The target is phenol hydroxylase from Alteromonadales, or possibly one domain of it; enzymes of this kind add a hydroxyl group to phenol. The binder is an antibody Fv, made of a heavy chain (HC) and a light chain (LC). Every structure and every change in binding described here is computed, not measured in the lab. Residues are numbered sequentially along each chain as shown.

Target sequence: MKTSYLDLDLIKRDGPFDEFKQDVSVVSVELKSGEQCHQILLMYPNEIIGMNGMSSLPFAVEEVNKVFQTKDDLSTRADMSWVFRERNSKF

Starting design: VH: QVQLVQSGAEVKKPGSSVKVSCEASGVSIDDLTISWVRQAPGQGLEWMGGINPFFGIPNYAQKFQGRVTITADGLTSTVYMELSRLRSEDTAVYFCARNFSESTPYGRGLDIWGQGTMVTVSA VL: DIQMTQSPSSLSASVGDRVTITCRASQSIGRYLNWYQQKPGKAPSLLIFSASSLQSGVPSRFSGSGSGTDFTLTISSLQPEDFATYYCQQYEVYPWTFGQGTKVEIK

In silico complex, binder last:
Amino acid sequence: MKTSYLDLDLIKRDGPFDEFKQDVSVVSVELKSGEQCHQILLMYPNEIIGMNGMSSLPFAVEEVNKVFQTKDDLSTRADMSWVFRERNSKF
Amino acid sequence: QVQLVQSGAEVKKPGSSVKVSCEASGVSIDDLTISWVRQAPGQGLEWMGGINPFFGIPNYAQKFQGRVTITADGLTSTVYMELSRLRSEDTAVYFCARNFSESTPYGRGLDIWGQGTMVTVSA
Amino acid sequence: DIQMTQSPSSLSASVGDRVTITCRASQSIGRYLNWYQQKPGKAPSLLIFSASSLQSGVPSRFSGSGSGTDFTLTISSLQPEDFATYYCQQYEVYPWTFGQGTKVEIK
């Protein structure tokens, strides 16, 4: 599994997520450890493309146990500064 | 009443490039994801790629990776598809289409289509 | 890539007939399947999304069913304007892929 792609079964179980722009949502994750990470930029279907204030993911996608949206996630409109630099090189 | 209007038919030689435009009206381009789908004469539909104009992030089918470039111009509400190193098998009608998104039920697809642009590649 | 296989490739039917078209995915796609109609010389138009949800403005004689790998489009009473080619399309993952099409001819 690529480091930026969540398990599709996880997305189907916990989603759908509210999108602030077509195909793009701000979400949070709970890791298997119980630790939570917030303000994560998810692009349809299952790709994490960025995170507020981060240049790369601070966790492996295999550590993710749940995906959800907080009130802050739902009220946030992300911008291009959230997008990971290596994401642009994939296309 | 969103509409997608494409540029006109093109006749091209092998080895050249073509750039097809798709202008959106009735909506902000920031609210759209646009896909490109082609159809060779008498054949089925083939998704080539798309772009989310807000982030400027294109997504290409692997078959076209390295030959296709999809870009957007928010000021003119226009998406472009450029296909390089053309070959005779690239002869097709090229459609742009709006990706739609629904949450209940969960839906994605192509609900508004341009009129198509015939691209003919011949020597 | 997920391959989509339609059956039959073509069929002939009379006005008023019940028509059934099937689509099979090479792996499970849940309910993430669309149906499109395309008339000669025209762009495709969306009929059904999410396996069974009718797009706005689509006549109620069209219906869709299925989940997983096997899907069906049914036209309960074929009309002259239903003479077209029908495509299924999956949206589980990119690249989006279409079935090869089913041509419906009025007998």
């Amino acid at each position: 599994m690529k480091t930026s792609y969540l398990d599709l079964d996880l997305i189907k179980r916990d989603g759908p997520f509210d999108e602030f722009k077509q195909d793009v949502s701000v979400v949070s994750v709970e890791l298997k450890s119980g630790e939570q990470c917030h303000q994560i930029l998810l692009m349809y279907p299952n790709e994490i493309i960025g995170m507020n204030g981060m240049s790369s993911l601070p966790f492996a996608v295999e550590e993710v146990n749940k995906v959800f949206q907080t009130k802050d996630d739902l009220s946030t409109r992300a911008d291009m500064s959230w997008v990971f630099r290596e994401r642009n090189s994939k296309f | 009443q969103v509409q997608l209007v494409q540029s006109g038919a093109e006749v091209k030689k092998p080895g050249s490039s073509v750039k097809v435009s798709c202008e959106a009206s009735g909506v902000s381009i920031d609210d759209l994801t646009i896909s490109w789908v082609r159809q060779a004469p008498g054949q089925g539909l083939e998704w080539m790629g798309g772009i989310n104009p807000f982030f400027g992030i294109p997504n290409y089918a692997q078959k076209f990776q390295g030959r296709v470039t999809i870009t957007a111009d928010g000021l003119t509400s226009t998406v472009y598809m450029e296909l390089s190193r053309l070959r005779s098998e690239d002869t097709a009608v090229y459609f742009c289409a709006r990706n739609f998104s629904e949450s209940t039920p969960y839906g994605r697809g192509l609900d508004i289509w341009g009129q198509g642009t015939m691209v003919t590649v011949s020597a | 890539d997920i391959q989509m296989t339609q059956s039959p490739s073509s069929l002939s039917a009379s006005v008023g007939d019940r028509v059934t078209i099937t689509c099979r995915a090479s792996q499970s796609i849940g309910r993430y399947l669309n149906w499109y109609q395309q008339k000669p010389g025209k762009a495709p138009s969306l009929l059904i999304f999410s396996a069974s949800s009718l797009q706005s403005g689509v006549p109620s004689r069209f219906s869709g069913s299925g989940s997983g790998t096997d899907f069906t489009l049914t036209i309960s009473s074929l009309q002259p304007e239903d003479f077209a080619t029908y495509y299924c399309q999956q949206y589980e993952v990119y690249p989006w892929t279409f079935g090869q099409g089913t041509k419906v001819e009025i007998k």

In the modelled complex, HC covers the target's loop from Glu19 to Asp23 and the hydrophobic patch beside it. HC Phe55 sits in that patch, among the target's Phe20, Val24, Leu41, Met80 and Val83. Charges pair around it: HC Asp31 with the target's Lys21, and HC Arg108 with its Glu19 and Asp23. LC takes the other side, where Tyr94 and Trp96 lie against the target's Tyr44, and Glu92 forms a salt bridge with its Lys12. This design is the first template, and each step edits the template as it then stands.

## Step 1: HC Phe55 to His

Phe55, in CDR-H2, fills the target's hydrophobic patch, touching Phe20, Val24, Leu41, Asp79, Met80 and Val83. The edit replaces it with His. The variant is expected to be a weaker binder, and the template stays as it was. His55 is modelled against Met43, Ile49 and Met80 only. Neighboring HC Phe54 picks up Phe20, Val24 and Leu41, but LC Trp96 loses Tyr44. His is smaller and more polar than Phe, which probably suits this greasy pocket less well.

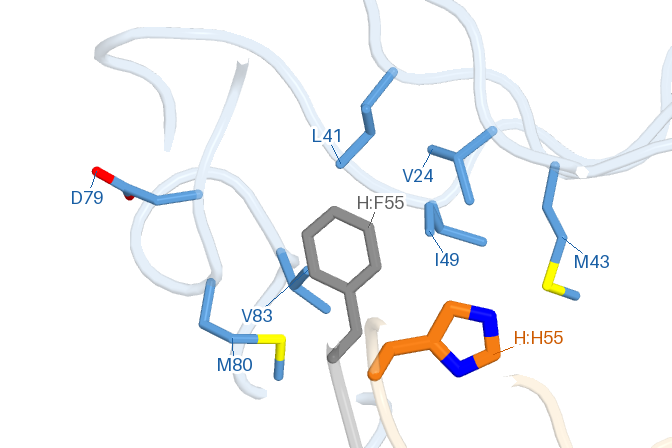
Close-up of HC Phe55 to His, with the old side chain in gray, the new one in orange and target residues, including Val24, Leu41 and Met80, in blue. Here and below, any dashes link polar atoms that lie close in one sampled model; the discussion ignores those that don't recur across predictions.

## Step 2: HC Phe54 to Tyr, HC Asn59 to Met

Both edits fall in CDR-H2. Phe54 lies against the target's Lys21, while Asn59 only grazes Phe91. Predicted binding is about level with the template, so neither edit is kept. Tyr54 still covers Lys21 and adds a side-chain hydrogen bond to the backbone of Ala78; Met59 reaches Met43. Tyr keeps the aromatic ring, which may be why the swap is tolerated, though the extra contacts bring no predicted gain.

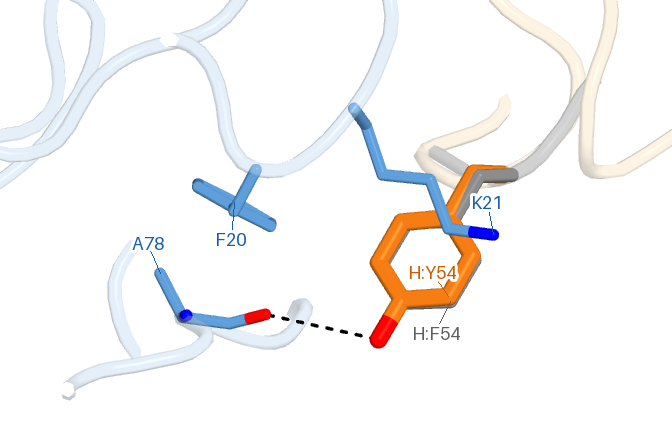
Close-up of HC Phe54 to Tyr, with the target's Phe20, Lys21 and Ala78.

## Step 3: HC Phe100 to Val

Phe100, in CDR-H3, has only a marginal contact with the target's Gln22. Val is nonpolar too, but smaller and without a ring. This edit is strongly disfavored by the calculation, and the template is unchanged. The model can't place the variant with confidence, so its contacts can't be read. So slight a contact doesn't explain so large a drop; perhaps the bulk of Phe matters within the binder itself.

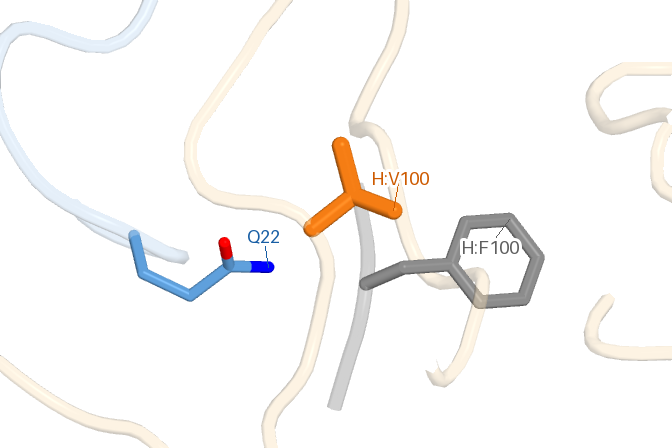
Close-up of HC Phe100 to Val, with the target's Gln22.

## Step 4: HC Asn99 to Thr, LC Glu92 to Asp

Asn99, in CDR-H3, makes a hydrogen bond to the target's Gln22 through its backbone. Glu92, in CDR-L3, touches Leu8 and forms a salt bridge with Lys12. The pair ranks worse than the template and is dropped. Neither new residue has a reliable modelled position. Asp keeps the negative charge but is shorter, so it may reach Lys12 less well; the two edits can't be judged separately.

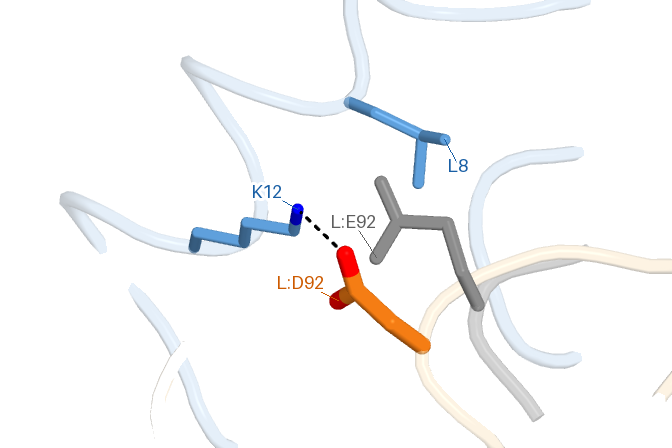
Close-up of LC Glu92 to Asp, with the target's Leu8 and Lys12.

## Step 5: HC Asp30 to Tyr, LC Val93 to Ile

Asp30, in CDR-H1, uses its backbone for a hydrogen bond to the target's Lys21. Val93, in CDR-L3, lightly meets Leu8 and Pro45. Together the edits leave predicted binding essentially unchanged, and the template stands. Tyr30 has only a faint contact with Lys21, whereas the larger Ile93 sits more fully against Leu8 and Pro45. Elsewhere HC Asn52 gains Met43 and HC Ser101 loses Gln22. Small gains and losses may simply cancel.

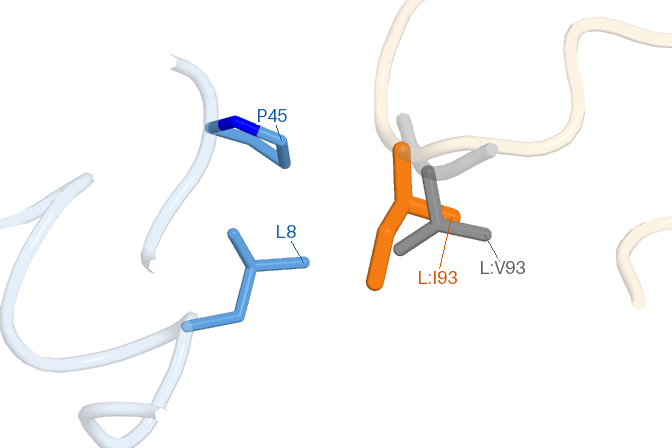
Close-up of LC Val93 to Ile, with the target's Leu8 and Pro45.

## Step 6: LC Trp96 to Arg

Trp96, in CDR-L3, both stacks its bulk against the target's Tyr44 and hydrogen-bonds to it. Arg is long and charged, with no aromatic ring. The edit is predicted to impair binding severely, so Trp96 remains in the template. No dependable pose emerges for Arg96. The likely cost is the broad aromatic surface that Trp offers Tyr44.

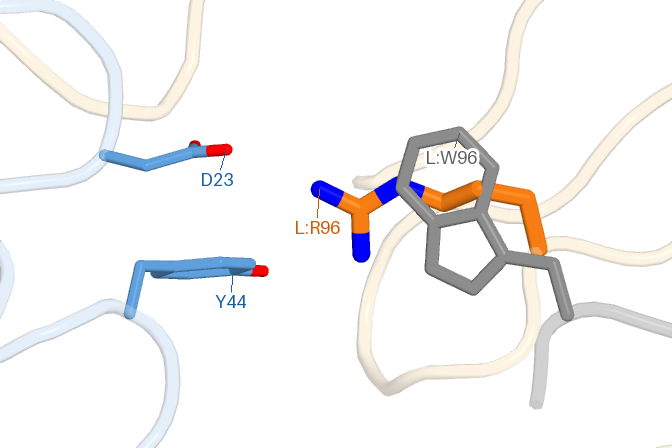
Close-up of LC Trp96 to Arg, with the target's Asp23 and Tyr44.

## Step 7: HC Phe54 to Gln, HC Arg108 to Pro

Phe54 covers the target's Lys21 from CDR-H2. Arg108, in CDR-H3, forms salt bridges with Glu19 and Asp23 and also rests on Tyr44. This double edit is expected to be a far weaker binder, and the template is retained. The modelled complex is too uncertain to show what replaces those contacts. Pro carries no charge to answer the two acids, a plausible cause, but the share owed to Gln54 is unknown.

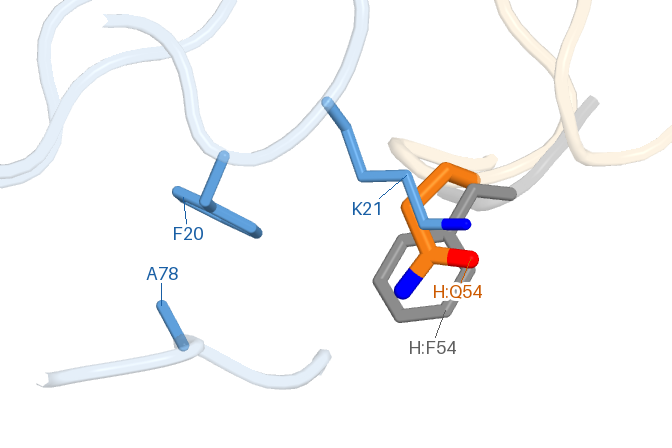
Close-up of HC Phe54 to Gln, the variant laid onto the earlier design's pose, with the target's Phe20, Lys21 and Ala78.

## Step 8: HC Phe100 to Ile, LC Tyr91 to Asp

Phe100 is the residue that grazes the target's Gln22. Tyr91, in CDR-L3, makes a hydrogen bond to Tyr44 through its backbone. With both edits in place, the design is predicted to bind less well than the template, which carries on unaltered. Again the model gives no trustworthy placement. Ile, like Val at this position, is smaller than Phe and lacks its ring, while Asp brings in a negative charge; either could contribute.

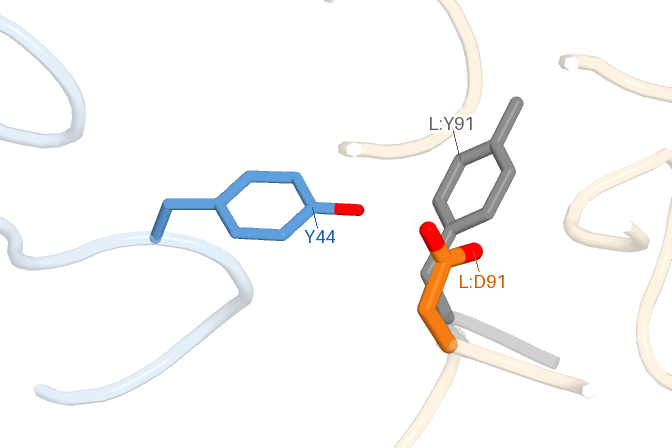
Close-up of LC Tyr91 to Asp, with the target's Tyr44.

## Step 9: HC Thr33 to Ile

Thr33, in CDR-H1, rests against the target's Gln22. Ile is larger and fully nonpolar. The calculation favors this edit by a wide margin, and Ile33 enters the template. It now covers Asp23 as well as Gln22, although HC Asn52 gives up its hydrogen bond to the backbone of Gln22. The larger side chain probably fills space that Thr left open, outweighing that loss.

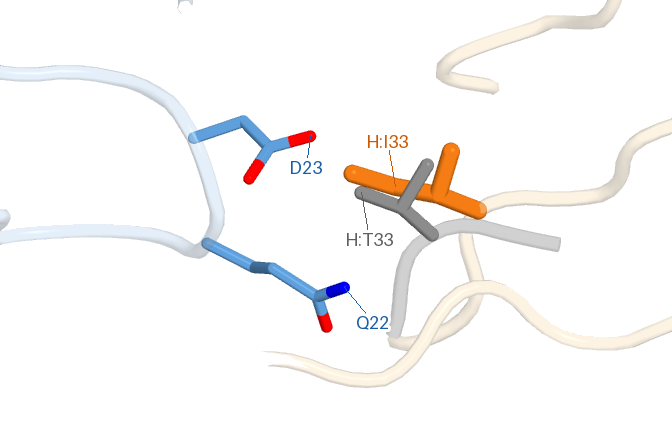
Close-up of HC Thr33 to Ile, with the target's Gln22 and Asp23.

## Step 10: HC Pro58 to Ala

Pro58, in CDR-H2, comes only marginally close to the target's Arg87. Ala is smaller. The edit is predicted to improve binding, and Ala58 joins Ile33 in the template. Its own contact with Arg87 stays faint. The changes appear next door: Phe55 gains Lys21 but loses Met80, Ile57 gains Ile49, and Asn59 now hydrogen-bonds to Arg87. The benefit may therefore come through these neighbors.

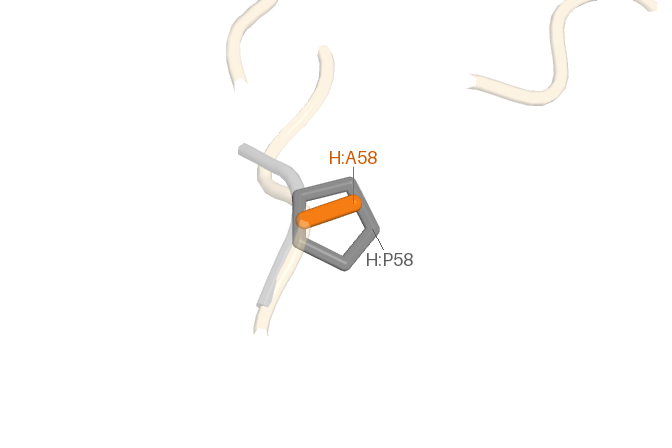
Close-up of HC Pro58 to Ala, with no target residue close enough to be drawn.

## Step 11: HC Asn99 to Ala, HC Ser101 to Gln

In CDR-H3, Asn99 holds the target's Gln22 by a backbone hydrogen bond, and Ser101 lies against the same residue. The pair is predicted to diminish binding, so the template keeps Asn99 and Ser101. Ala99 preserves the backbone bond. Gln101 still touches Gln22 and adds side-chain hydrogen bonds to Glu19 and to the backbone of Asp23. Yet Phe55 loses Lys21, Ile57 loses Ile49 and Tyr106 loses Tyr44; the new polar contacts may not repay that lost packing.

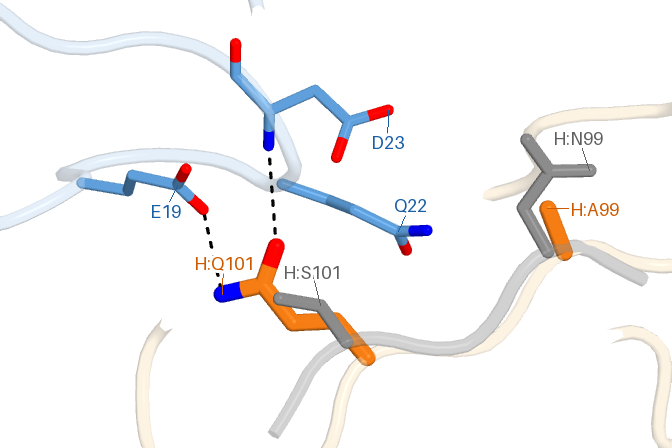
Close-up of HC Ser101 to Gln and HC Asn99 to Ala, with the target's Glu19, Gln22 and Asp23.

## Step 12: HC Asn52 to Leu, HC Arg108 to Ser

Asn52, in CDR-H2, has slight contact with the target's Gln22 and Val24. Arg108 pairs with Glu19 and Asp23 and lies along Tyr44. This variant ranks far worse, leaving the template as it was. Its pose can't be trusted in detail. Ser is short and uncharged, so the loss of Arg's positive charge is a reasonable suspect, though Leu52 can't be cleared.

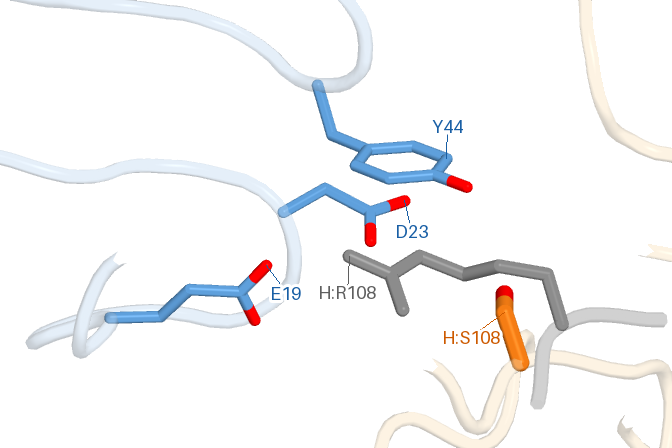
Close-up of HC Arg108 to Ser, with the target's Glu19, Asp23 and Tyr44.

## Step 13: HC Asp31 to Leu, HC Ser101 to Thr

Asp31, in CDR-H1, forms a salt bridge with the target's Lys21, and Ser101 touches Gln22. The two edits together are predicted to impair binding heavily; the template does not change. The binder settles in a different pose, with Leu31 against Leu8 and Thr101 without a lasting contact. Leu can't offer Lys21 a negative charge, which may be part of the reason.

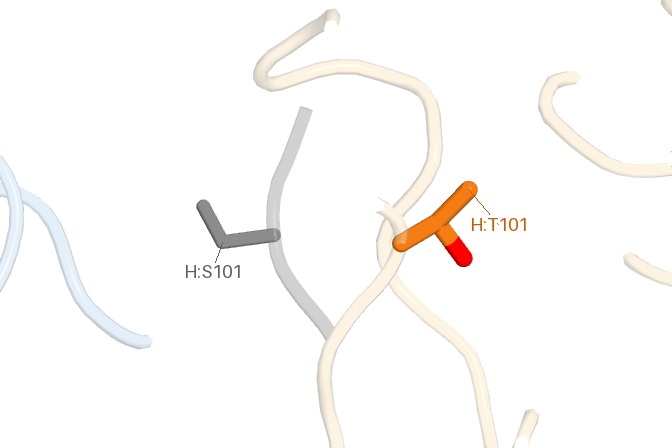
Close-up of HC Ser101 to Thr, the old binder laid onto the new pose, with no target residue close enough to be drawn.

## Step 14: HC Asn99 to His

Asn99 meets the target's Gln22 through a backbone hydrogen bond. His brings a larger, aromatic side chain. Predicted binding barely moves, and the template keeps Asn99. His99 makes the same backbone bond, which fits the idea that the side chain counts for little in this contact.

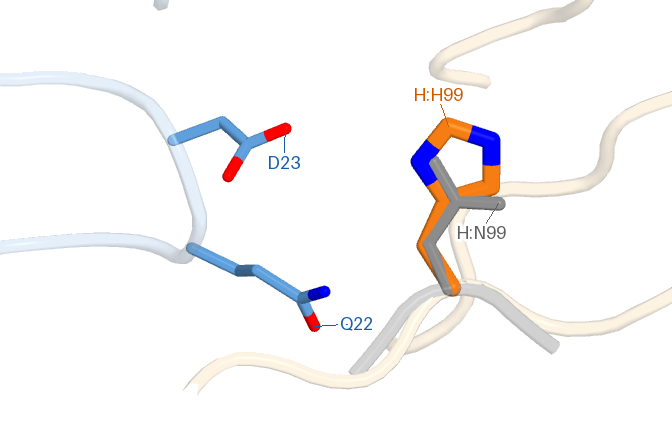
Close-up of HC Asn99 to His, with the target's Gln22 and Asp23.

## Step 15: HC Asn52 to Tyr, HC Asn59 to Ser

Asn52 only skims the target's Gln22 and Val24, while Asn59 hydrogen-bonds to Arg87. The double edit is expected to be a stronger binder, and both residues enter the template. Tyr52 lies firmly against Gln22 and Val24, and its side chain hydrogen-bonds to the backbone of Gln22. Ser59 keeps the bond to Arg87, and Phe54 gains Asp79. Tyr's larger, aromatic yet polar side chain plausibly helps, but the pair was not separated.

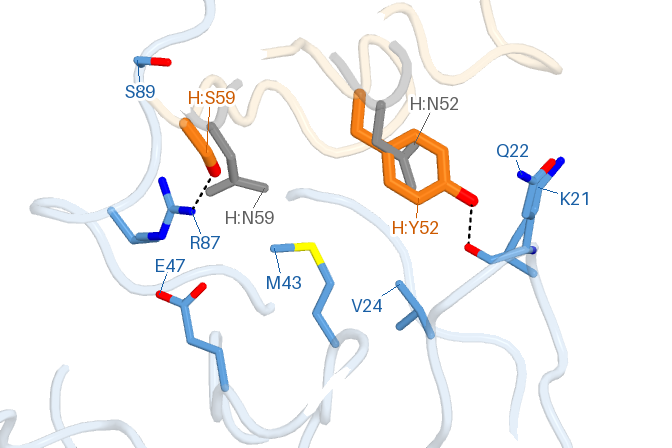
Close-up of HC Asn52 to Tyr and HC Asn59 to Ser, with target residues including Gln22, Val24 and Arg87.

## The finished design

The template after step 15 is the best design overall, and is predicted to bind far better than the start. It carries four HC edits: Thr33 to Ile, Asn52 to Tyr, Pro58 to Ala and Asn59 to Ser.

Final design: VH: QVQLVQSGAEVKKPGSSVKVSCEASGVSIDDLIISWVRQAPGQGLEWMGGIYPFFGIASYAQKFQGRVTITADGLTSTVYMELSRLRSEDTAVYFCARNFSESTPYGRGLDIWGQGTMVTVSA VL: DIQMTQSPSSLSASVGDRVTITCRASQSIGRYLNWYQQKPGKAPSLLIFSASSLQSGVPSRFSGSGSGTDFTLTISSLQPEDFATYYCQQYEVYPWTFGQGTKVEIK

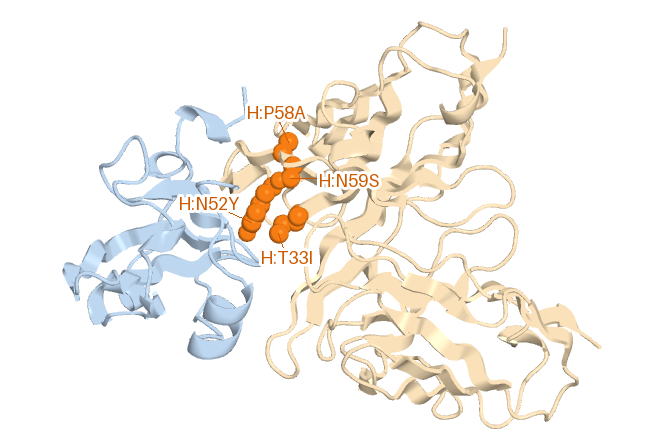
The whole final complex, with the target in pale blue, the binder in pale orange and the side chains that differ from the start as orange spheres.

## What this target wants from a binder

The predictions favor a hydrophobic, largely aromatic HC surface over the target's Gln22 and the patch around Val24. Position 55 wants Phe rather than the more polar His. Position 33 gains from a larger nonpolar side chain, and Ile serves it well. Tyr at 52 looks promising, though it was tried only alongside Ser59. At 54, Tyr is tolerated; Gln appears only in a poor pair.

Charge should match the target's. Arg at HC 108 faces Glu19 and Asp23, and both pairs that remove it fare very badly. HC Asp31 opposite Lys21 and LC Glu92 opposite Lys12 are also best kept, with less certainty, since each was changed only in company.

On LC, Trp96 should stay to cover Tyr44; a charged Arg there is strongly disfavored. HC Phe100 also deserves keeping despite its slight contact, as Val alone costs a great deal.

HC Asn99 works through its backbone and accepts His, while Thr and Ala appear only in weaker pairs. Small residues suit HC 58 and 59, where Ala is favored at 58 and Ser holds Arg87 at 59. Finally, added hydrogen bonds are no guarantee: Gln at HC 101 gains several, yet its pair is predicted to bind less well.